The target was the SpnB-like Rossmann fold domain-containing protein from Actinoplanes sp. DH11.

Target sequence: LYEVQLLPAAAVEPIGDVDLVEVGGDPDVHVATSVVLARLQEALLTDRRLVVVTRGEDLALAAVRGLVRSAQSEHPGRFVLVDT

Starting binder, an antibody Fv with residues numbered sequentially along each chain: VH: EVQLVESGPALVKPTQTLTLTCSFSGFSLNTDDIDLSWIRQPPGKALEWLALINLAPGVKYITYSSSLKTRLTISKDTSKSQVVLTMTNMDPVDTATYYCARLIFTYGDLIAFYDLWGRGTLVTVSS VL: QPVLTQPPSASGTPGQRVTISCSGSSSNMEKTSISWYQQVPGTAPKLLIYGNNKRPSGVPDRFSGSKSATSASLAISGLQSEDEADYYCAARDRSSRDRIVFGGGTKLTVL

The predicted pose of the binder on its target:
């Protein structure tokens, strides 16, 4: 019944200042990955952070999640993946 | 033929909500990353960007003018080839010609520009 | 306050070369590309220049663009009476991926 509140200062970011892209609905895999890749590249070039939200279990959404996780590994602290 | 056509009321009373529709045609949404913006121009004044939406089906990517964001909502219906802008609490200073425009964006070199504009629709907010 | 500053007016006589400036901070200009739009009174804007210096099909080669670290210029050579219009520069706001910010516009008068 014990909770430890661990809020590192570097891990807490203002939500209102990040870019957001949401993908869902059974998208075409080529379109979904292209749109997300473009937003990832733009975020890197403009020193912005990006939140990617995927909604659903489609194979195209699984591809998007894999792409974002690879980007997170390459660029720690730049991207957030929210799987719903 | 690639086209953008704005539609909406010519006259709005103060405090009312404005709804504008941009109808687009000739776009390939399944293969292209296309953004569409609303831009307004008060009579004799400069262009002012309002909002942007990505047109890809199943994608939600939207940005708003920071000064107007609490008054603006942009949405799309790709099955109807339409983008809709609403602006709440209209005031006489919001009298302007409202344009929709297609943004072309190339990644890597960060080239962005509006290559296609609608003819615009004048919205007058009565005093 | 606009990120991009243009002179409010410019003028020239037919046949002359006119330059319209567009300036911003080095942090806003260095990583962006500039586009230019012509607006004849009563009409929608029309793209003249993109990517700092590229002309779309149908724009005469007497229109040219250039960019440095803090400024961009539109040059119109061989000025003609139909060039009388408003001219806007635009750049991507570095804080927003797809947002374009417009300059205040320059009214060009052909004397």
């Amino acid at each position: 019944l014990y909770e430890v509140q661990l809020l590192p200062a570097a891990a807490v970011e203002p939500i209102g200042d990040v870019d957001l892209v949401e993908v869902g609905g059974d998208p075409d895999v080529h379109v979904a990955t292209s749109v997300v890749l473009a937003r990832l590249q733009e975020a890197l070039l403009t020193d912005r952070r990006l939140v990617v939200v995927t909604r659903g279990e489609d194979l195209a959404l699984a591809a998007v999640r894999g792409l974002v996780r690879s980007a997170q590994s390459e660029h720690p602290g730049r991207f957030v993946l929210v799987d719903t | 033929e690639v086209q953008l056509v704005e539609s909406g009321p010519a006259l709005v009373k103060p405090t009312q909500t404005l709804t504008l529709t941009c109808s687009f045609s000739g776009f390939s949404l399944n293969t292209d990353d296309i953004d569409l913006s609303w831009i307004r121009q008060p009579p004799g004044k400069a262009l002012e960007w309002l909002a942007l939406i990505n047109l890809a089906p199943g994608v939600k990517y939207i940005t708003y003018s920071s000064s107007l964001k609490t008054r603006l909502t942009i949405s799309k219906d790709t099955s109807k080839s339409q983008v809709v802008l609403t602006m709440t609490n209209m005031d006489p200073v919001d009298t302007a010609t409202y344009y929709c425009a297609r943004l072309i964006f190339t990644y890597g070199d960060l080239i962005a520009f509006y290559d296609l504009w609608g003819r615009g629709t004048l919205v007058t907010v009565s005093s | 306050q606009p990120v991009l500053t243009q002179p409010p007016s410019a003028s020239g006589t037919p046949g002359q070369r006119v330059t319209i400036s567009c300036s911003g901070s080095s942090s806003n200009m260095e990583k962006t590309s500039i586009s230019w739009y012509q607006q004849v009174p009563g009409t929608a804007p029309k793209l003249l220049i993109y990517g700092n210096n590229k002309r779309p099909s149908g724009v005469p080669d007497r229109f040219s663009g250039s960019k440095s670290a803090t400024s961009a210029s539109l040059a119109i050579s061989g000025l003609q009476s139909e060039d009388e219009a408003d001219y806007y520069c635009a750049a991507r706001d570095r804080s927003s991926r797809d947002r374009i910010v417009f300059g205040g516009g320059t009214k060009l008068t052909v004397l």

All structures and binding effects described here are computed predictions, not experimental findings.

In step 1, heavy-chain p.Gly58Tyr, light-chain p.Arg94Gln and light-chain p.Ser95Gly in the binder were together predicted to weaken binding to the target strongly, so the baseline stayed as it was. Gly58, in CDR-H2, shared a backbone-backbone hydrogen bond with target Gly24. Tyr58 kept it and added contacts with target Asp26 and Pro27. In CDR-L3, Arg94 lost its salt bridge with target Asp47, and Gln94 bonded to the backbone of target Leu45 instead. Position 95 had no steady contact before or after. The pose shifted, and heavy-chain Asp33 lost its salt bridge with target Arg39. Fewer charge pairs may have contributed, but the three effects cannot be separated.

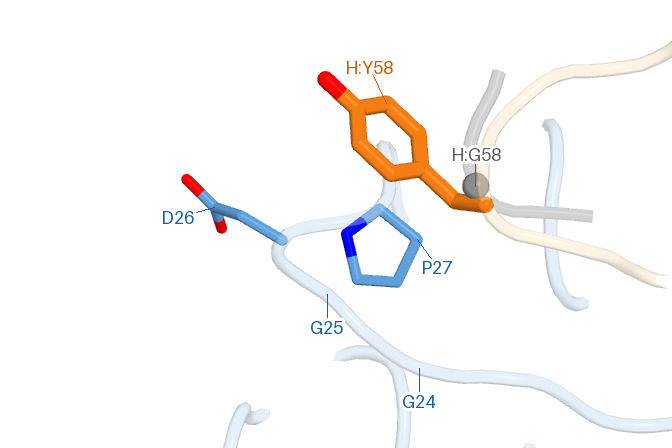
Close-up of heavy-chain p.Gly58Tyr, with the old side chain gray, the new one orange and target residues Gly24, Gly25, Asp26 and Pro27 blue. Only one of the repeated predictions is pictured each time, with dashes for its possible hydrogen bonds; the text follows the consensus of the predictions, so the two can differ.

Step 2 tested heavy-chain p.Asn30Asp in CDR-H1; predicted call: no difference, and the baseline was kept. Both Asn30 and Asp30 made only marginal contact with target Val31. Elsewhere, the light chain gained two hydrogen bonds, from the Ser96 backbone to target Arg48 and from the Arg97 side chain to the backbone of target Val18. The added charge probably mattered little because it had no close partner.

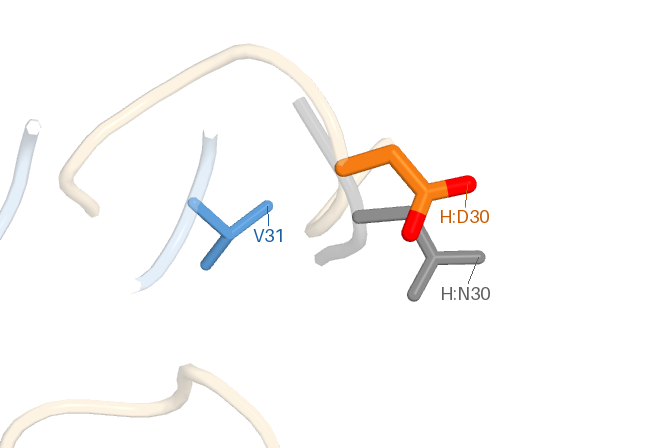
Close-up of heavy-chain p.Asn30Asp beside target Val31.

The predicted affinity of the heavy-chain p.Asp33Met variant, set against the baseline, came out even in step 3, and the baseline was unchanged. Asp33, in CDR-H1, lay against target Val35 and formed a salt bridge with target Arg39. Met33 gave up that charge pair but touched target Ser34, Val35 and Ala38. The added nonpolar contact may have offset the lost salt bridge.

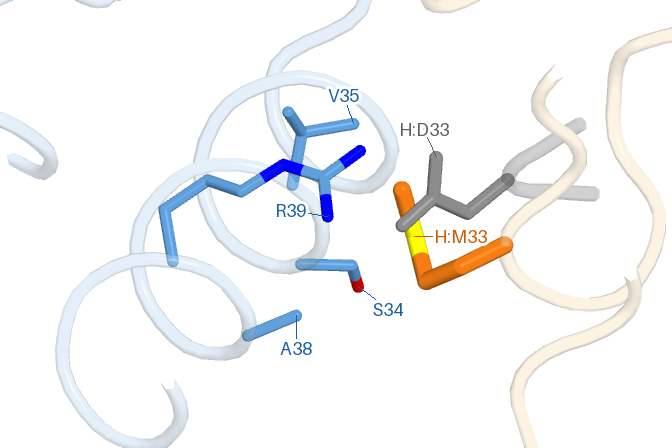
Close-up of heavy-chain p.Asp33Met with target residues Ser34, Val35, Ala38 and Arg39.

In step 4, heavy-chain p.Tyr61Arg, heavy-chain p.Leu110Val and light-chain p.Ser96Pro in the binder were together predicted to weaken binding to the target by a large margin; none was carried forward. Tyr61, in CDR-H2, had rested on target Val21 and Arg39. Leu110 had no steady contact, and Ser96 only grazed target Arg48. The model could not place the variant reliably, so its new contacts are unknown. Arg61 would have brought a positive charge towards Arg39, a plausible source of repulsion, though the trio hides its share.

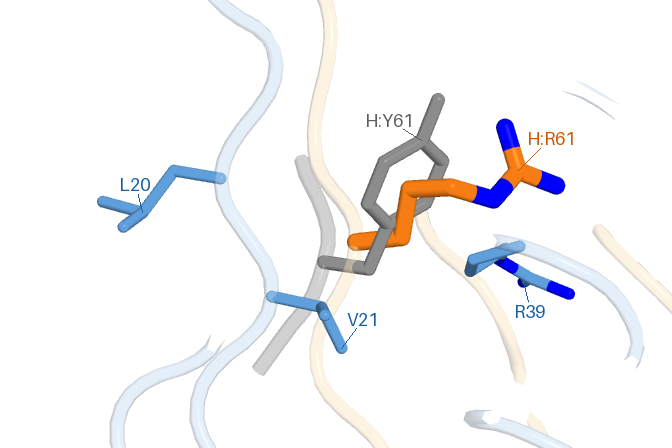
Close-up of heavy-chain p.Tyr61Arg, the variant laid onto the earlier design's pose, with target residues Leu20, Val21 and Arg39.

Step 5 tested heavy-chain p.Tyr61Val alone; predicted call: worse, and the baseline stayed. Val61 still touched target Val21 and Arg39, but the pose shifted. Asp33 lost its salt bridge with Arg39, while heavy-chain Asp32 gained contact with target Ser34, and heavy-chain Val59 with target Val23 and Ala32. The likely cost was the smaller surface of valine, which lacks tyrosine's aromatic ring.

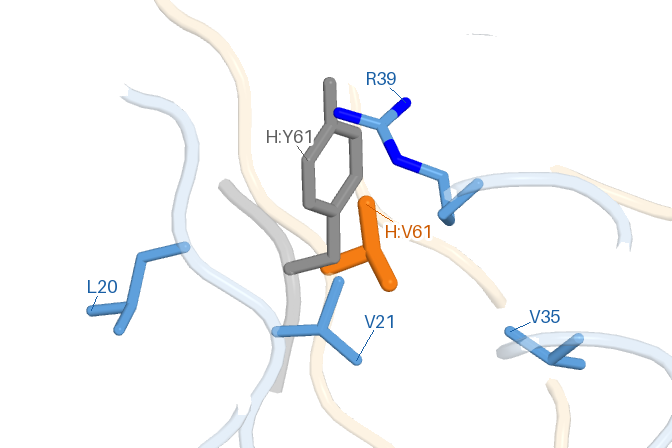
Close-up of heavy-chain p.Tyr61Val with target residues Leu20, Val21, Val35 and Arg39.

The predicted affinity of the heavy-chain p.Leu103Arg variant, set against the baseline, came out ahead in step 6, and this design became the new baseline. Leu103, in CDR-H3, had no steady target contact. Arg103 formed a salt bridge with target Glu42, although it also sat near the like-charged target Arg39. Asp32 gained a hydrogen bond and contact with target Ser34, and Val59 reached target Val23. The new pairing of opposite charges probably outweighed the nearby repulsion.

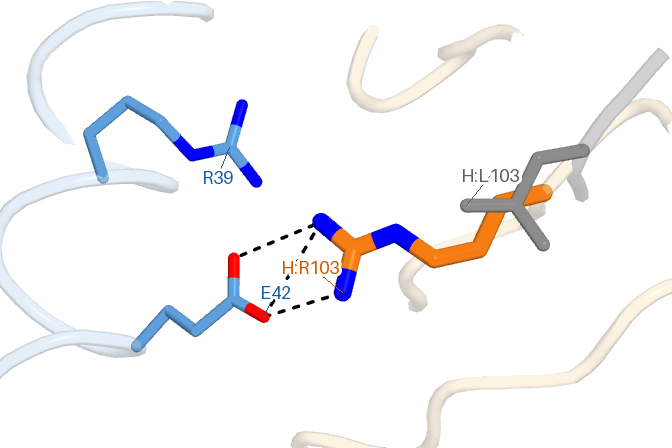
Close-up of heavy-chain p.Leu103Arg with target residues Arg39 and Glu42.

In step 7, heavy-chain p.Gly58Ser, light-chain p.Arg92Tyr and light-chain p.Arg94Lys in the binder were together predicted to leave binding to the target as it was, so they were not adopted. Ser58 kept the backbone bond to target Gly24 and added contact with target Pro27. Tyr92 replaced a salt bridge to target Glu42 with a hydrogen bond. Lys94 lost both the salt bridge and the backbone bond that Arg94 had made with target Asp47. Light-chain Arg99 gained a salt bridge with Glu42, which may have helped balance these losses.

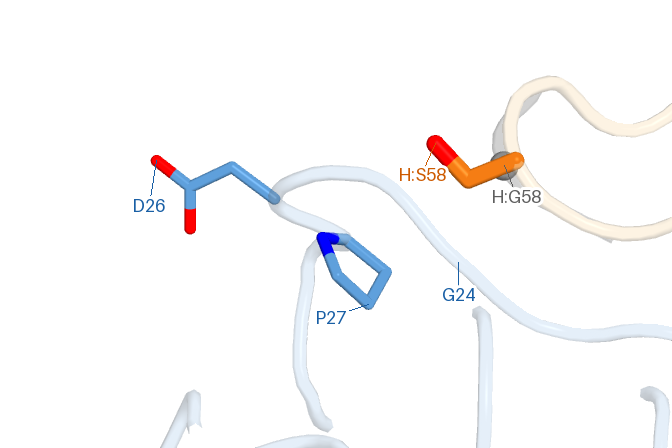
Close-up of heavy-chain p.Gly58Ser with target residues Gly24, Asp26 and Pro27.

Step 8 combined heavy-chain p.Gly58Ser, light-chain p.Arg94Lys and light-chain p.Arg97Pro; predicted call: no difference, with the baseline retained. Ser58 behaved as before, and Lys94 only brushed target Thr46. The Arg97 side chain had bonded to the backbone of target Gly16 and Val18; Pro97 instead lay against target Glu42 and Thr46. Light-chain Asp98 gained a salt bridge with target Arg39, but also sat near the like-charged Glu42. Gains and losses appeared to cancel, without showing what any one replacement did.

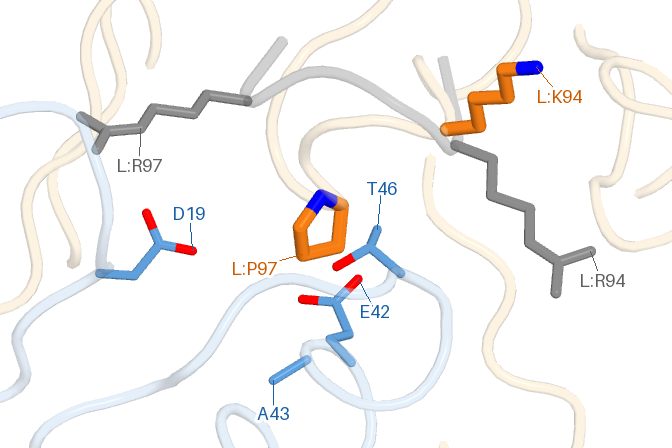
Close-up of light-chain p.Arg97Pro and p.Arg94Lys, the old binder laid onto the new pose, with target residues Asp19, Glu42, Ala43 and Thr46.

The predicted affinity of the variant carrying heavy-chain p.Pro57Arg, heavy-chain p.Gly58Pro and light-chain p.Arg99Lys, set against the baseline, came out behind in step 9, and the baseline stood. Arg57 lost the slight contact Pro57 had with target Pro27 and Val31. Pro58 touched those same residues but lost the backbone bond to target Gly24. Lys99 kept its salt bridge with target Asp19. Proline's limited capacity for backbone hydrogen bonding offers a partial explanation, although the replacements were not tested apart.

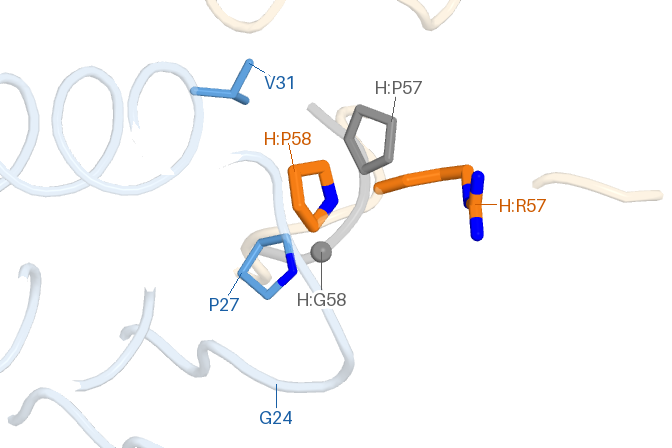
Close-up of heavy-chain p.Gly58Pro and p.Pro57Arg with target residues Gly24, Pro27 and Val31.

In step 10, heavy-chain p.Val59Met, heavy-chain p.Leu110Ala and light-chain p.Ser95Arg in the binder were together predicted to leave binding to the target unchanged, and the baseline was kept. Met59 touched target Val23, Ala32 and Val35, as Val59 had. Ala110 likewise kept contact with target Gln41 and Leu45. Arg95 exchanged a backbone hydrogen bond to target Arg48 for a salt bridge with Asp47. The largely preserved nonpolar contacts are consistent with the even result.

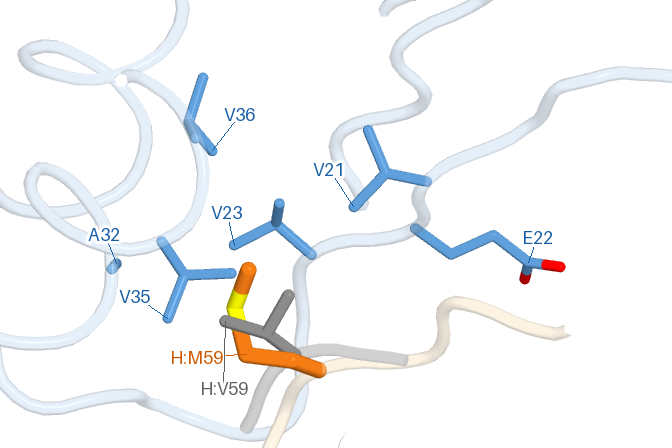
Close-up of heavy-chain p.Val59Met with target residues Val21, Glu22, Val23, Ala32, Val35 and Val36.

Step 11 combined heavy-chain p.Val59Gln, heavy-chain p.Tyr107Thr and heavy-chain p.Leu110Val; predicted call: far worse, so the baseline did not change. Val59 had contacted target Val23, Ala32 and Val35, Tyr107 had touched target Leu37, and Leu110 had covered Gln41 and Leu45. The variant had no dependable modelled placement, leaving its contacts unknown. Polar Gln59 was probably a poor match for the nonpolar patch, but its effect was not isolated.

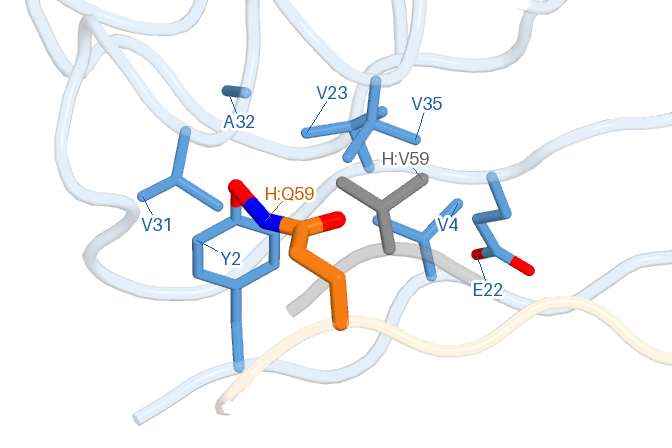
Close-up of heavy-chain p.Val59Gln with target residues Tyr2, Val4, Glu22, Val23, Val31, Ala32 and Val35.

The predicted affinity of the heavy-chain p.Val59Ile variant, set against the baseline, came out ahead in step 12, and Ile59 was carried forward. It kept contact with target Val23 and Val35 but lost Ala32. Asp33 regained contact with Val35, and light-chain Arg97 touched target Val18, while Asp32 lost its contacts with Ser34. Isoleucine's slightly larger nonpolar surface probably suited the two valines.

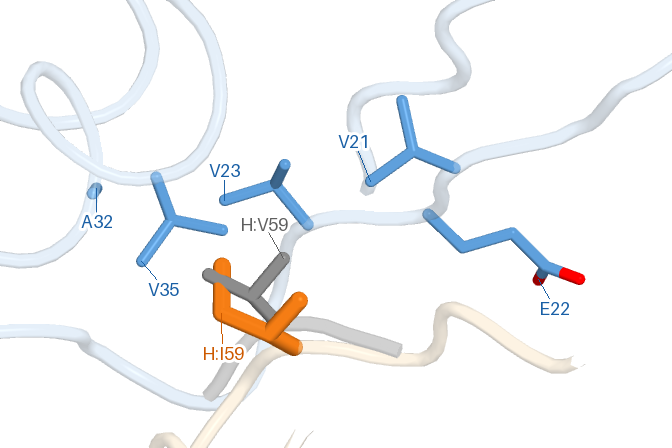
Close-up of heavy-chain p.Val59Ile with target residues Val21, Glu22, Val23, Ala32 and Val35.

In step 13, heavy-chain p.Lys60Arg, heavy-chain p.Arg103Phe and light-chain p.Arg92Lys in the binder were together predicted to weaken binding to the target greatly, and the baseline remained. Arg60 kept the backbone bond to target Glu22 and added a salt bridge with it. Phe103, however, only skimmed target Glu42, and Lys92 touched Glu42 without the salt bridge Arg92 had made. Losing two charge pairs at Glu42 is a plausible cause, though no replacement was tested alone.

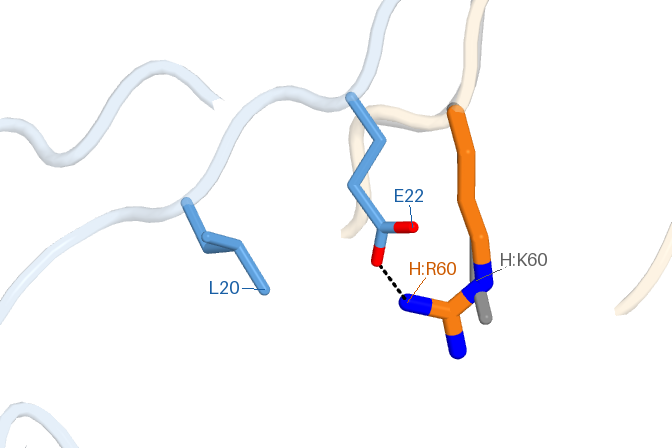
Close-up of heavy-chain p.Lys60Arg with target residues Leu20 and Glu22.

Step 14 combined heavy-chain p.Thr106Ile, heavy-chain p.Leu110Pro and light-chain p.Arg97Ser; predicted call: better, and all three entered the new baseline. Position 106 had no steady contact before or after. Pro110 kept target Gln41 and Leu45 and added Glu42. Arg97 had formed a salt bridge with target Asp17 and bonded to the backbone of Asp17 and Val18, whereas Ser97 barely met Arg48. Elsewhere, heavy-chain Asp35 gained a salt bridge with Arg39, and heavy-chain Phe105 came to rest on the same residue. These gains may have compensated for the light-chain losses, but the contacts do not show which replacement helped.

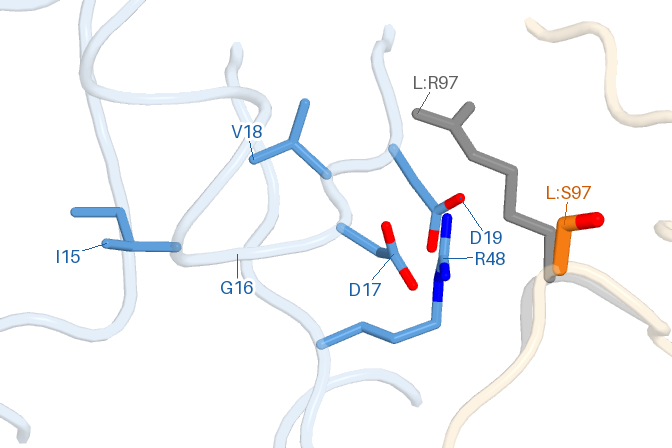
Close-up of light-chain p.Arg97Ser with target residues Ile15, Gly16, Asp17, Val18, Asp19 and Arg48.

The predicted affinity of the variant with heavy-chain p.Asp35Gly, heavy-chain p.Leu36Ile and heavy-chain p.Asn54Asp, set against the baseline, came out behind in step 15, and the baseline held. Gly35 lost the salt bridge with target Arg39, while Asp54 gained one. Position 36 had no steady contact in either design. Asp33 and Phe105 also lost contacts with Val35 and Arg39, respectively. Moving the negative charge from position 35 to 54 apparently did not compensate for the other changes.

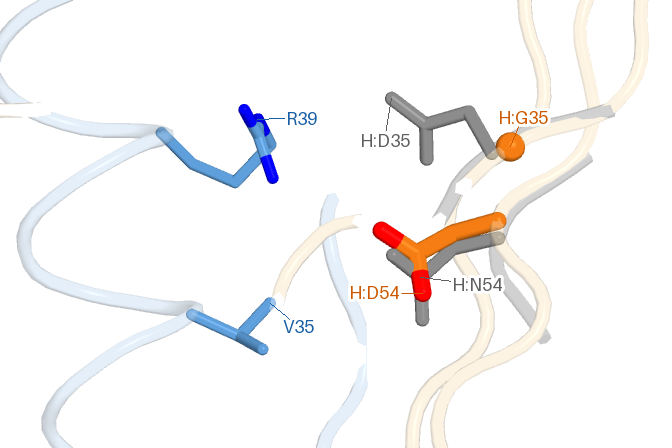
Close-up of heavy-chain p.Asn54Asp and p.Asp35Gly with target residues Val35 and Arg39.

In step 16, heavy-chain p.Ile59Lys in the binder was predicted to weaken binding to the target severely, and Ile59 was retained. Ile59 had lain against target Val23 and Val35. No trustworthy placement was obtained for the Lys59 variant, so its contacts cannot be described. A charged side chain was probably unsuited to this nonpolar site.

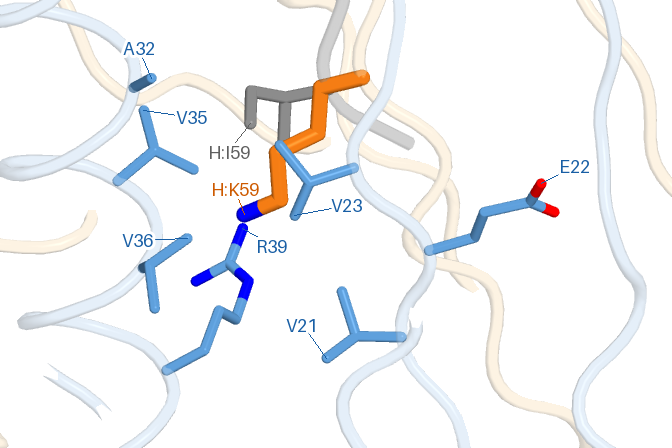
Close-up of heavy-chain p.Ile59Lys with target residues Val21, Glu22, Val23, Ala32, Val35, Val36 and Arg39.

Step 17 tested heavy-chain p.Asn58 in place of Gly58 (p.Gly58Asn); predicted call: worse, and the baseline was kept. Asn58 preserved the backbone bond to target Gly24, and its side chain added a hydrogen bond to the backbone of Asp26 and contact with Pro27. Yet Asp35 lost its salt bridge with Arg39, and Phe105 no longer touched that residue. The local gains probably did not repay those losses.

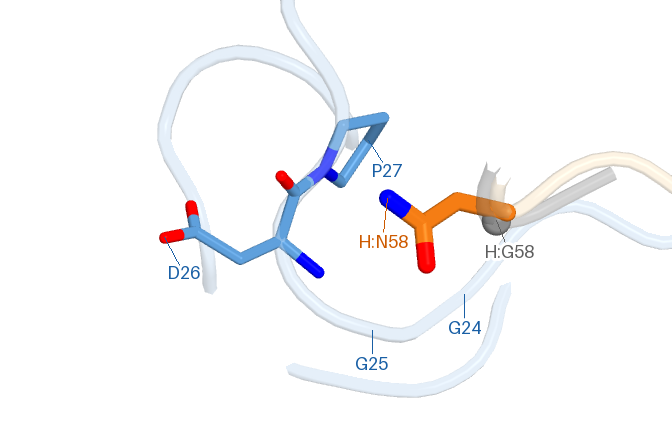
Close-up of heavy-chain p.Gly58Asn with target residues Gly24, Gly25, Asp26 and Pro27.

The predicted affinity of the heavy-chain p.Asp33Tyr variant, set against the baseline, came out behind in step 18, and Asp33 was retained. Tyr33 touched target Ser34 and Val35 but lost the salt bridge with Arg39. Phe105 also lost Arg39, and Pro110 lost Gln41. The missing charge pair alone is not a sufficient explanation, since Met33 had lost it and come out even in the starting design; the wider loss of contacts may have contributed.

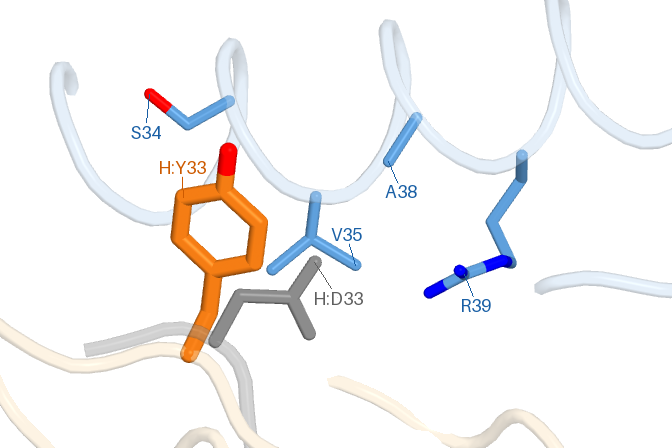
Close-up of heavy-chain p.Asp33Tyr with target residues Ser34, Val35, Ala38 and Arg39.

The best design overall was the baseline from step 14, predicted to bind far better than the starting binder. It carried heavy-chain p.Val59Ile, p.Leu103Arg, p.Thr106Ile and p.Leu110Pro, and light-chain p.Arg97Ser.

Final binder sequence: VH: EVQLVESGPALVKPTQTLTLTCSFSGFSLNTDDIDLSWIRQPPGKALEWLALINLAPGIKYITYSSSLKTRLTISKDTSKSQVVLTMTNMDPVDTATYYCARRIFIYGDPIAFYDLWGRGTLVTVSS VL: QPVLTQPPSASGTPGQRVTISCSGSSSNMEKTSISWYQQVPGTAPKLLIYGNNKRPSGVPDRFSGSKSATSASLAISGLQSEDEADYYCAARDRSSSDRIVFGGGTKLTVL

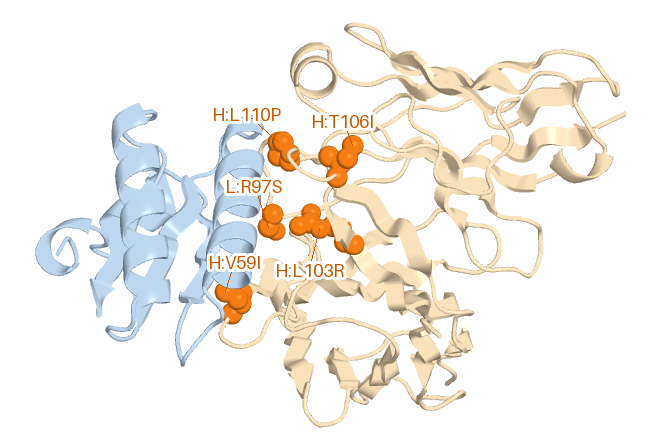
The whole final complex, with the target pale blue, the binder pale orange and the side chains that differ from the start shown as orange spheres.

Taken together, the predictions favored a nonpolar side chain at heavy-chain position 59, facing target Val23 and Val35. Isoleucine improved on valine, methionine was tolerated in a combination, and lysine was strongly disfavored; glutamine appeared only in a failed trio. At position 103, arginine was favored for its salt bridge with Glu42, despite the nearby Arg39.

Tyrosine was preferred to valine at position 61, against Val21 and Arg39. Glycine remained the safest choice at position 58, beside Gly24: serine was tolerated in combinations, asparagine was worse, and tyrosine and proline appeared only in losing groups. Acidic residues at positions 33 and 35 could pair with Arg39, but methionine's even result at 33 shows that this charge was not strictly required there, and the evidence at 35 came from a combination.

Proline at position 110 and serine at light-chain position 97 arrived together with Ile106, so their separate value is unknown. Light-chain Arg92 and Arg94 offered charge pairs with Glu42 and Asp47, yet replacements at both were tolerated in some combinations. The clearest things to avoid were a charged side chain at heavy-chain position 59, loss of the aromatic residue at 61, and added side-chain bulk at 58 that gains local contacts while disturbing those around Arg39.